# Mutations in an antibody Fv modelled against a Stork_head domain-containing protein

Target, a Stork_head domain-containing protein from Cyclophyllidea (possibly a single domain of it): MRLEEVIFQVICQVNMLEPTCSESRLYGHLANIYAEMQSHLPPRQSVYAAISALIKSGLIYYCGKSQQSHSELVVNDIEG

Starting Fv, numbered sequentially along each chain: VH: DVQLQESGPSLVKPSQTLSLTCSVTGDPISIFSWSWIRKFPGNRLEYMGFVTKSGVTNYNPSLKSRISITRDTSKNQYYLDLNSVTTEDTATYYCANFQLEYWGQGTLVTVSA VL: DIVLTQSPATLSVTPGNSVSLSCRASQSVDDALHWYQQKSHESPRLLIKYADELESGIPSRFSGSGSGTDFTLSINSVETEDFGMYFCQQSSRKPWTFGGGTKLEIK

The predicted pose of the binder on its target:
Amino acid sequence: MRLEEVIFQVICQVNMLEPTCSESRLYGHLANIYAEMQSHLPPRQSVYAAISALIKSGLIYYCGKSQQSHSELVVNDIEG
Amino acid sequence: DVQLQESGPSLVKPSQTLSLTCSVTGDPISIFSWSWIRKFPGNRLEYMGFVTKSGVTNYNPSLKSRISITRDTSKNQYYLDLNSVTTEDTATYYCANFQLEYWGQGTLVTVSA
Amino acid sequence: DIVLTQSPATLSVTPGNSVSLSCRASQSVDDALHWYQQKSHESPRLLIKYADELESGIPSRFSGSGSGTDFTLSINSVETEDFGMYFCQQSSRKPWTFGGGTKLEIK
Repeated sequence: MRLEEVIFQVICQVNMLEPTCSESRLYGHLANIYAEMQSHLPPRQSVYAAISALIKSGLIYYCGKSQQSHSELVVNDIEG
Repeated sequence: DVQLQESGPSLVKPSQTLSLTCSVTGDPISIFSWSWIRKFPGNRLEYMGFVTKSGVTNYNPSLKSRISITRDTSKNQYYLDLNSVTTEDTATYYCANFQLEYWGQGTLVTVSA
Repeated sequence: DIVLTQSPATLSVTPGNSVSLSCRASQSVDDALHWYQQKSHESPRLLIKYADELESGIPSRFSGSGSGTDFTLSINSVETEDFGMYFCQQSSRKPWTFGGGTKLEIK
């Protein structure tokens, strides 16, 4: 599974229970997923690139509640 | 917030099994992965291994034949068993989350005849 | 296993001065290098994750830099509460490993 798909699924799962997905929440879940696969967690740069790609494609966006970081991620309400 | 606390015996005899419990509060252990680390006399730290939310384990190869990490999600606890200990296993043992952000207070285990 | 070599082993500093602690990896760990502080009778405390990301609640006088094999922890204007042991840790390749530590002590 591509990193972009993994990240999107995590944000979707978190957004089912919480209005936004913090960077801390995202990394916590990514760490679990990669631990399950007996794999190393991807470099932070690769994660940022994947998030950027998801935003560019319109699947997620930053919530403006945190001025410092755009660390709050939200799945766009697009057709299911 | 997540809090972790180690418990277990402080003295174990050589050739016995060292068994420790980590009690977790704040988050269910069933949603994250959890680690054991130890610190030897002389300030050397060793990552021992982890257990995942689904019960999959990964152990430091230096310990592979002797280590077992298990969990009980109903008690929100996970465990370390280290078999066939020697005096070389005397250390302070820590439990922590997978990313080593939250650590227990540590428990000193001495292996002595 | 990836070996992390920390230098110096002991660093004496007068409070108010700035210091830099070195961690060198035997092979690239990309950005998966983290810094911990451990004071006497305490558990390790995460300071910096992924080379340069300051952990929440850690004073801004702490900073990290580097990538690949060479990493630095910097403390601007050392305070008396900063004395203790500092460890680097890599999470790039299993088994995860720690450096041997740098003791920061009052000059």

All structures and outcomes here are computed predictions, not laboratory measurements.

## The heavy-chain loops and neighboring light-chain positions

In step 1, heavy-chain Ser33Ile with light-chain Lys49Ser/Ser91Asp is expected to weaken the complex. In the starting design, Ser33 of CDR-H1 hydrogen-bonds to target Asn32 through both backbone and side chain, whereas light-chain Lys49 and Ser91 only graze target Arg44 and His40, respectively. The variant cannot be placed reliably. Losing the Ser33 hydroxyl is a plausible cause, but the mutations are not tested separately. The starting design remains the incumbent.

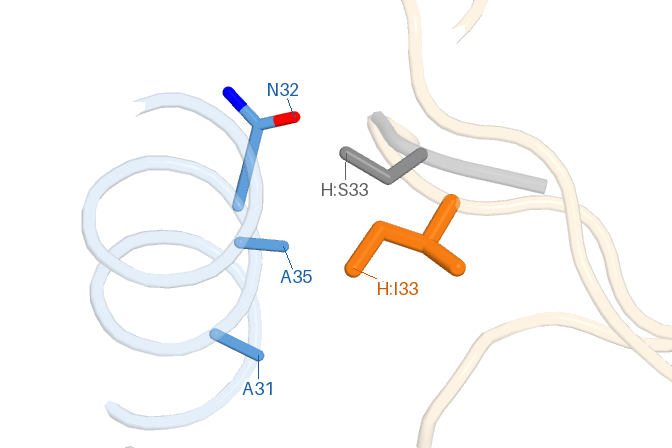
Heavy-chain Ser33Ile near target Ala31, Asn32 and Ala35, with the old side chain gray, the new one orange and target residues blue. The close-ups each come from a single predicted structure, whose polar contacts are dashed; the description keeps to bonds found in a majority of the models.

Step 2 introduces heavy-chain Val56Lys, and the predicted effect on binding is favorable. Valine at this CDR-H2 position only brushes target Glu36 and Gln38. The longer lysine donates a hydrogen bond to the Glu36 backbone, which probably accounts for the gain. Heavy-chain Lys53 also settles against Glu36, while heavy-chain Phe32 loses contact with target Gly28. The variant becomes the incumbent.

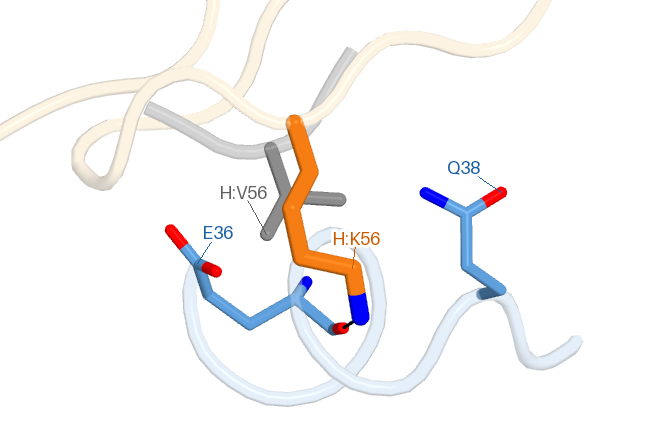
Heavy-chain Val56Lys beside target Glu36 and Gln38.

The heavy-chain Glu101Asp mutant of step 3 looks like a large step backward in the prediction. Glu101, in CDR-H3, has no steady contact with the target, yet shortening it by one methylene leaves the complex without a dependable model. The contacts do not explain this, and Glu101 stays.

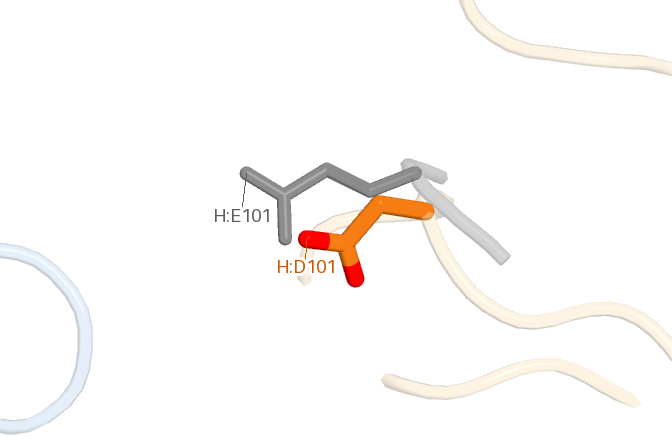
Heavy-chain Glu101Asp, with no target residue near enough to be drawn.

With light-chain Tyr50Thr in place in step 4, the target is predicted to be engaged far worse than by the incumbent. The CDR-L2 tyrosine lies against target Arg44, and no convincing arrangement emerges with threonine. In the present pose, the ring may supply a surface for the arginine that a short side chain cannot. The mutation is discarded.

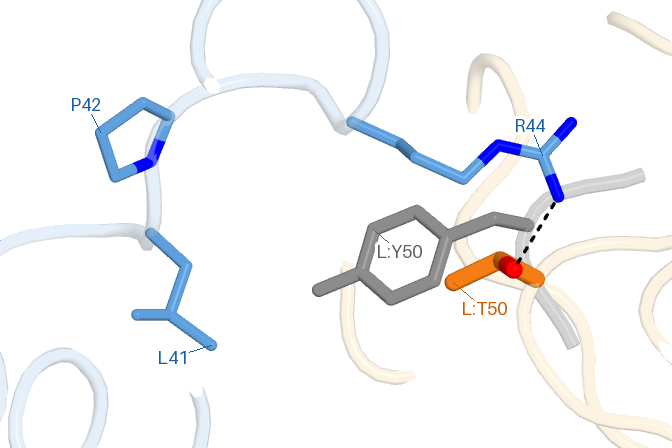
Light-chain Tyr50Thr near target Leu41, Pro42 and Arg44.

In step 5, heavy-chain Phe32Val/Lys56Tyr/Phe98Ala is expected to weaken the complex greatly. Phe32 only skims target Asn32, but Lys56 bonds to the target Glu36 backbone, and Phe98 of CDR-H3 covers target Ala31 and Ala35. The variant's position on the target is uncertain. Stripping the cover from these alanines and removing the lysine could each contribute, and the set is dropped.

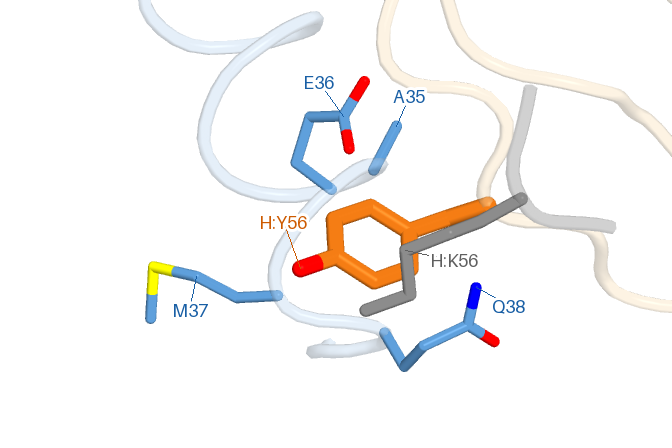
Heavy-chain Lys56Tyr, with the variant laid onto the earlier pose, near target Ala35, Glu36, Met37 and Gln38.

Step 6 tests heavy-chain Phe32Pro, with a strongly unfavorable predicted effect on binding. The phenylalanine has little contact with target Asn32 to lose, yet the variant finds no well-defined placement. Proline restricts the backbone and may distort CDR-H1 next to the hydrogen bonds of heavy-chain Ser33. The incumbent stands.

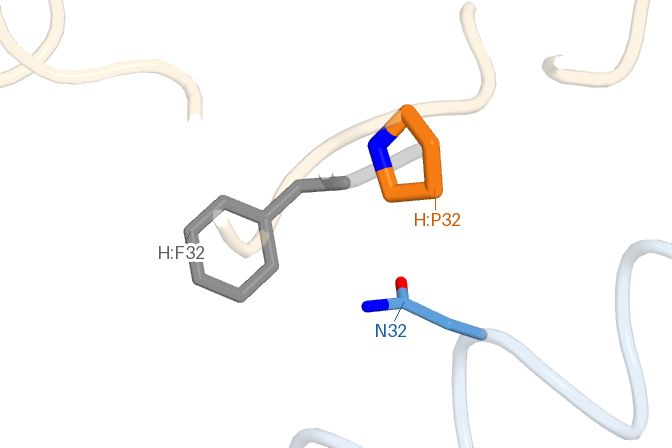
Heavy-chain Phe32Pro beside target Asn32.

The heavy-chain Thr52Tyr mutant of step 7 is modelled as a major setback. Thr52, in CDR-H2, fits against target Ala35 and Glu36 and hydrogen-bonds to the latter. With tyrosine, no trustworthy complex is obtained. The ring is probably too large for this close approach to the helix, and it would carry the hydroxyl far from its former position. Thr52 is retained.

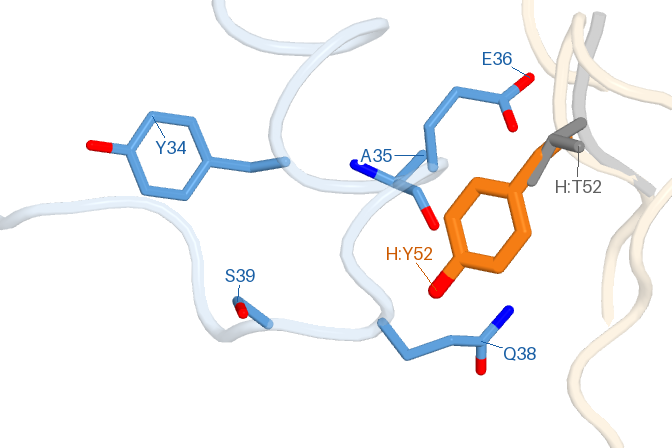
Heavy-chain Thr52Tyr, with the variant laid onto the earlier pose, near target Tyr34, Ala35, Glu36, Gln38 and Ser39.

## The surfaces around target Tyr27, Asn32 and Arg44

With heavy-chain Phe98Leu and light-chain Lys49Trp/Glu53Lys in place in step 8, the target is predicted to be engaged better than by the incumbent. The pose shifts, and Leu98 rests on target Ala31 and Asn32 instead of Ala31 and Ala35. At framework position 49, where lysine had no steady contact, tryptophan spreads over target Glu23, Ser24 and Tyr27. In CDR-L2, Lys53 exchanges the glutamate's salt bridge to target Arg44 for one to Glu23 and keeps a hydrogen bond to target Tyr48.

The new lysine lies near the like-charged Arg44, but light-chain Asp31 now pairs with that arginine, and light-chain Tyr50 bonds to it through the backbone. Heavy-chain Asn58 loses its hydrogen bond to target Gln38. The added aromatic surface and rearranged charges plausibly outweigh the costs, although no mutation can be credited alone. All three are carried forward.

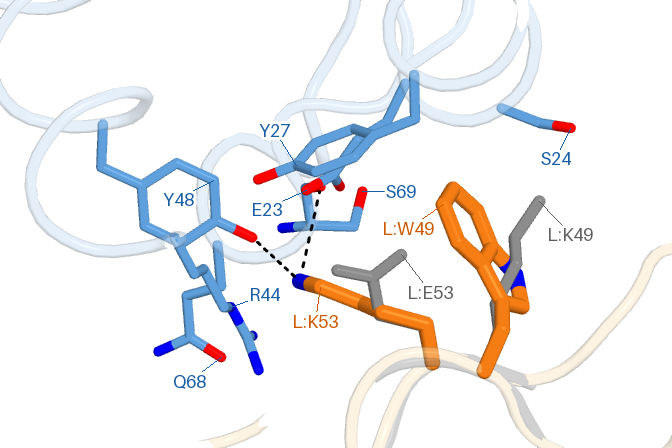
Light-chain Glu53Lys and Lys49Trp, with the old binder laid onto the new pose, near target Glu23, Ser24, Tyr27, Arg44 and Tyr48.

In step 9, light-chain Asp31Lys is expected to weaken the complex severely. Asp31, in CDR-L1, lies against target Arg44 and forms a salt bridge with it. The lysine variant cannot be positioned with any assurance, probably because an attraction becomes a repulsion beside an arginine that already has light-chain Lys53 nearby. Asp31 stays.

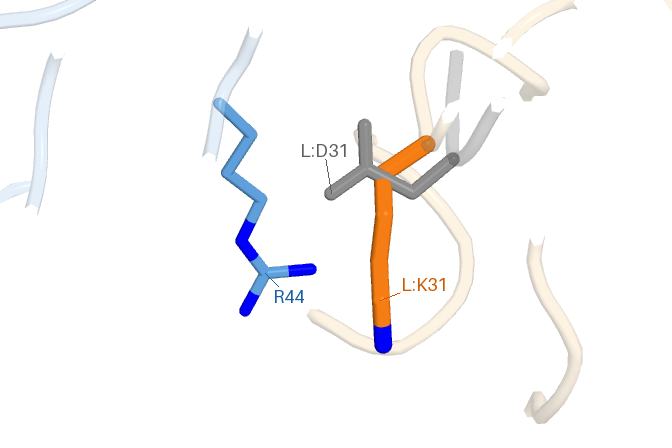
Light-chain Asp31Lys beside target Arg44.

Step 10 introduces heavy-chain Phe32Asn, and the predicted effect on binding is favorable. The phenylalanine merely leans on target Asn32, whereas the new amide hydrogen-bonds to it. Heavy-chain Lys53 also reaches target Asn32, and heavy-chain Asn58 regains its bond to target Gln38 as Lys56 leaves that residue. Neither valine nor proline, tried in the earlier pose, has a polar side chain, so the benefit probably comes from the polar match more than from the smaller size. This variant becomes the incumbent.

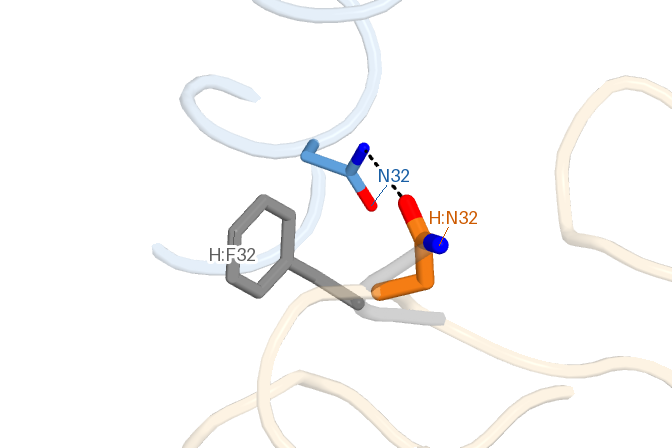
Heavy-chain Phe32Asn beside target Asn32.

The step 11 mutant, heavy-chain Ser33Thr/Lys56Met with light-chain Tyr50Leu, looks like a step backward in the model. Thr33 preserves the hydrogen bonds to target Asn32. Met56 touches target Gln38 but cannot make the lysine's bond to the Glu36 backbone. Leu50 keeps contact with target Tyr27 while losing target Leu41 and the backbone bond to Arg44, and heavy-chain Lys53 withdraws from target Asn32. The lost polar contacts are a likely cost, and the set is discarded.

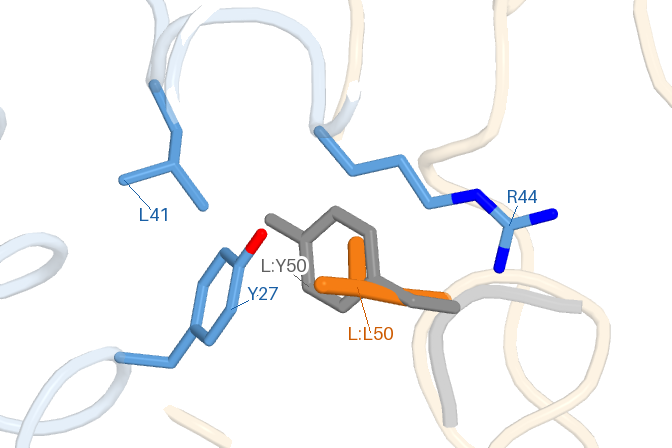
Light-chain Tyr50Leu near target Tyr27, Leu41 and Arg44.

With light-chain Tyr50Thr/Ser91Thr/Lys94Thr in place in step 12, the target is predicted to be engaged better than by the incumbent. Thr50 gives up target Leu41 but retains Tyr27 and the backbone bond to Arg44, and it adds close contact and a side-chain hydrogen bond with that arginine. In CDR-L3, neither Thr91 nor Thr94 steadily touches the target, and the former Lys94 only grazed target Gln38, Ser39 and His40. Light-chain Asp31 loses its salt bridge but gains contact with target Pro43 and a bond to the Gln45 backbone.

Tyr50Thr alone fared badly in step 4, so its value appears to depend on context, perhaps the pose adopted in step 8 or the accompanying mutations. All three enter the incumbent.

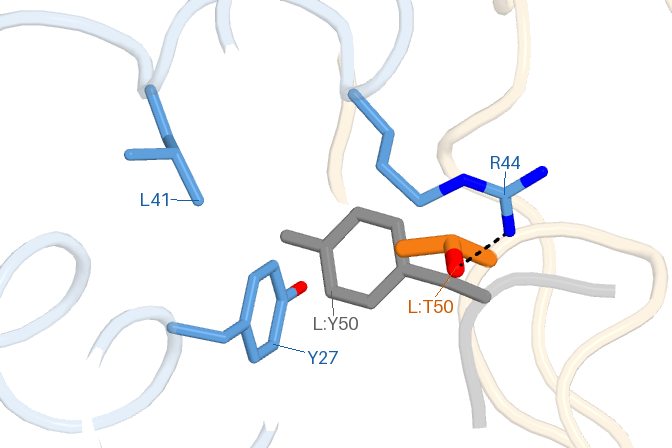
Light-chain Tyr50Thr near target Tyr27, Leu41 and Arg44.

## CDR-H2 and the light-chain contact surface

In step 13, heavy-chain Thr57Asp is expected to leave the complex essentially unchanged. Both residues sit at the fringe of target Gln38, although the neighboring Lys56 now rests against it. The added charge apparently finds no partner, and the incumbent keeps Thr57.

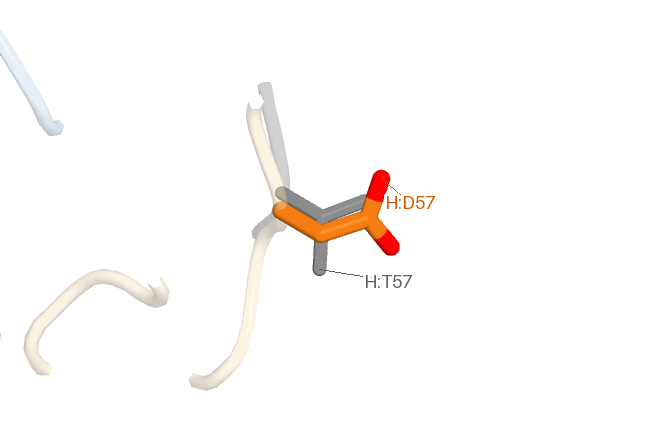
Heavy-chain Thr57Asp, with no target residue close enough to be shown.

Step 14 combines heavy-chain Ser54Asn with light-chain Asp31Trp/Thr50Ala, and the predicted effect on binding is unfavorable. Asn54 preserves the serine's hydrogen bonds to target Glu36 and sits more snugly against it. Trp31 contacts target Tyr27, Leu41, Arg44 and Val47 and bonds to the Pro42 backbone, replacing the aspartate's bonds to the Arg44 and Gln45 backbone. Ala50 lacks the hydroxyl that engaged Arg44. Across the interface, heavy-chain Asn32 and Lys53 lose their hydrogen bonds to target Asn32 and Glu36, respectively. The broader hydrophobic contact seems not to repay these losses, and the set is dropped.

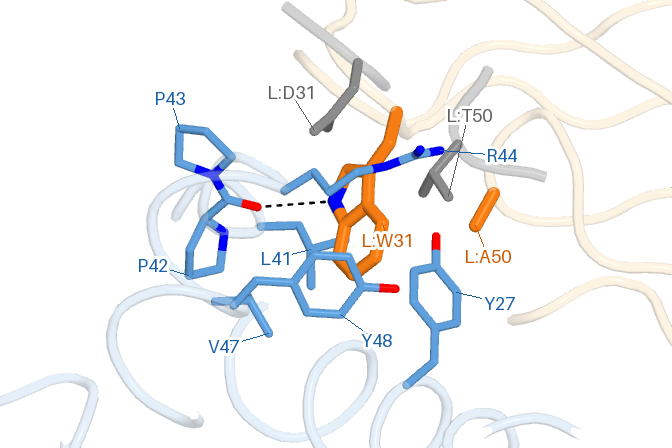
Light-chain Asp31Trp and Thr50Ala near target Tyr27, Leu41, Pro42, Pro43, Arg44, Val47 and Tyr48.

The step 15 mutant, heavy-chain Ser54Asn with light-chain Lys53Thr/Ser92Ala, is modelled as a setback. Asn54 again holds target Glu36, and heavy-chain Lys53 again loses its backbone bond to that residue, suggesting that asparagine disturbs its neighbor. Light-chain Thr53 hydrogen-bonds to target Arg44 but forfeits the salt bridge to Glu23. Ala92 makes a backbone bond to target His40, which serine only brushed. The lost charge pair may matter most, but it is not isolated. The incumbent stands.

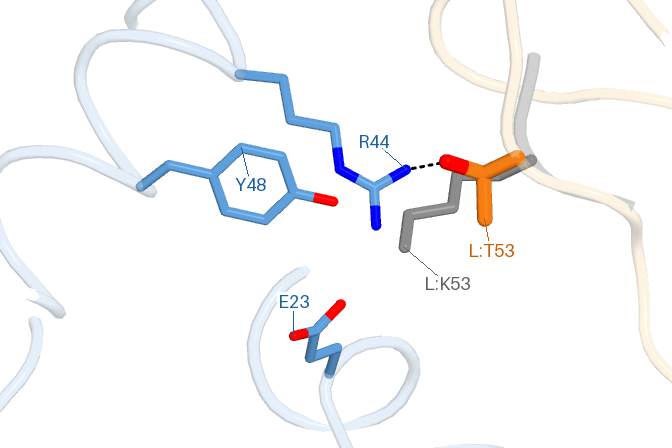
Light-chain Lys53Thr near target Glu23, Arg44 and Tyr48.

With heavy-chain Phe50Asp and light-chain Asp31Pro/Thr50Val in place in step 16, the target is predicted to be engaged far worse than by the incumbent. No credible complex is found. Aspartate puts a charge where the CDR-H2 ring covered target Ala35, proline removes the carboxylate beside target Arg44 and Gln45, and valine mimics the shape of Thr50 without its hydroxyl. Any of these could be responsible, and none is kept.

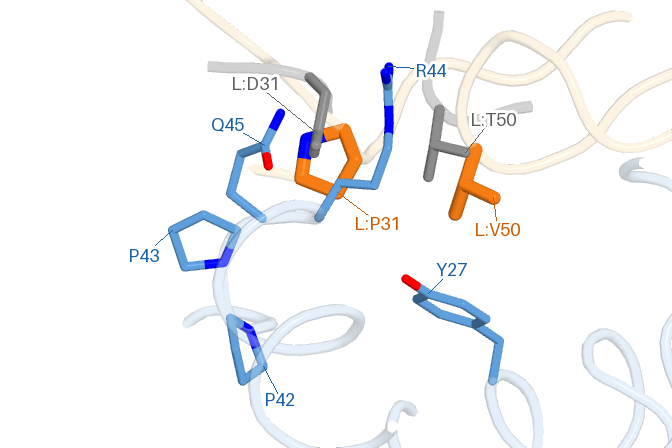
Light-chain Asp31Pro and Thr50Val near target Tyr27, Pro42, Pro43, Arg44 and Gln45.

In step 17, heavy-chain Lys56Val with light-chain Trp49Lys/Thr91Ser, all returns to starting residues, is expected to weaken the complex greatly. Val56 touches target Gln38 but loses the bond to the Glu36 backbone. Lys49 only grazes target Arg44, abandoning the tryptophan's hold on Ser24 and Tyr27, while position 91 still has no steady contact. Heavy-chain Asn32 and Gln99 also lose their hydrogen bonds to target Asn32 and the Gly28 backbone. The result is consistent with steps 2 and 8 in pointing to Lys56 and Trp49, and the incumbent is retained.

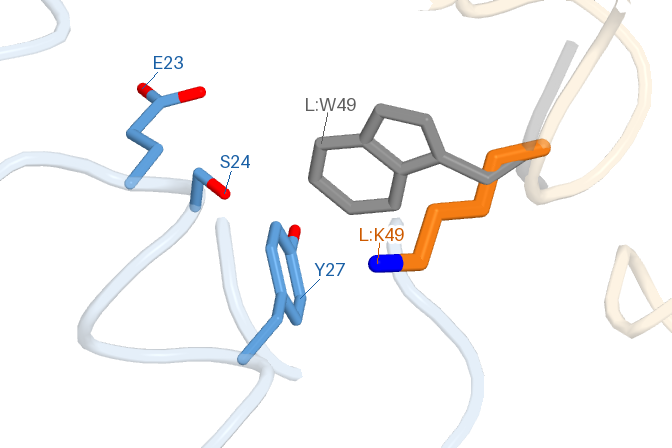
Light-chain Trp49Lys near target Glu23, Ser24 and Tyr27.

## The resulting interface

The best design is that of step 12, carrying heavy-chain Phe32Asn/Val56Lys/Phe98Leu and light-chain Lys49Trp/Tyr50Thr/Glu53Lys/Ser91Thr/Lys94Thr. Its interface is modelled with confidence, and it is predicted to bind far better than the starting design.

Its sequence is: VH: DVQLQESGPSLVKPSQTLSLTCSVTGDPISINSWSWIRKFPGNRLEYMGFVTKSGKTNYNPSLKSRISITRDTSKNQYYLDLNSVTTEDTATYYCANLQLEYWGQGTLVTVSA VL: DIVLTQSPATLSVTPGNSVSLSCRASQSVDDALHWYQQKSHESPRLLIWTADKLESGIPSRFSGSGSGTDFTLSINSVETEDFGMYFCQQTSRTPWTFGGGTKLEIK

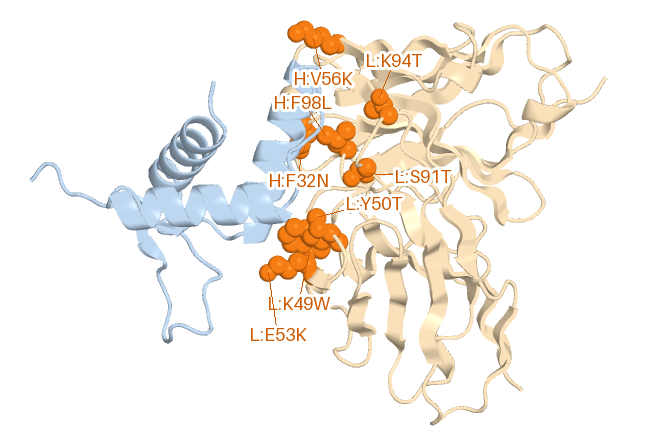
The whole final complex, with the target pale blue, the binder pale orange and side chains that differ from the start as orange spheres.

Along the target helix from Gly28 to Glu36, the predictions favor polar partners around a small hydrophobic patch. Target Asn32 is met by an amide at heavy-chain position 32 and a small hydroxyl residue at 33. Target Glu36 is held by heavy-chain Thr52, Ser54 and the Lys53 backbone, with Lys56 reaching the glutamate's backbone and Asn58 bonding to target Gln38. Heavy-chain Leu98 and Phe50 cover target Ala31 and Ala35, respectively, and Gln99 bonds to the Gly28 backbone.

On the light chain, the predictions favor a large aromatic at 49 over target Ser24 and Tyr27, and a positive charge at 53 facing Glu23. The segment from target Pro43 to Gln45 suits acidic and hydroxyl groups, supplied by light-chain Asp31 and, in this pose, Thr50, with Asp52 forming a salt bridge to Arg44.

The predictions disfavor a positive charge at light-chain 31, proline at heavy-chain 32, a bulky ring at heavy-chain 52 and shortening of heavy-chain Glu101. Mutation sets that trade the interface's hydrogen bonds for hydrophobic contact also tend to fare worse.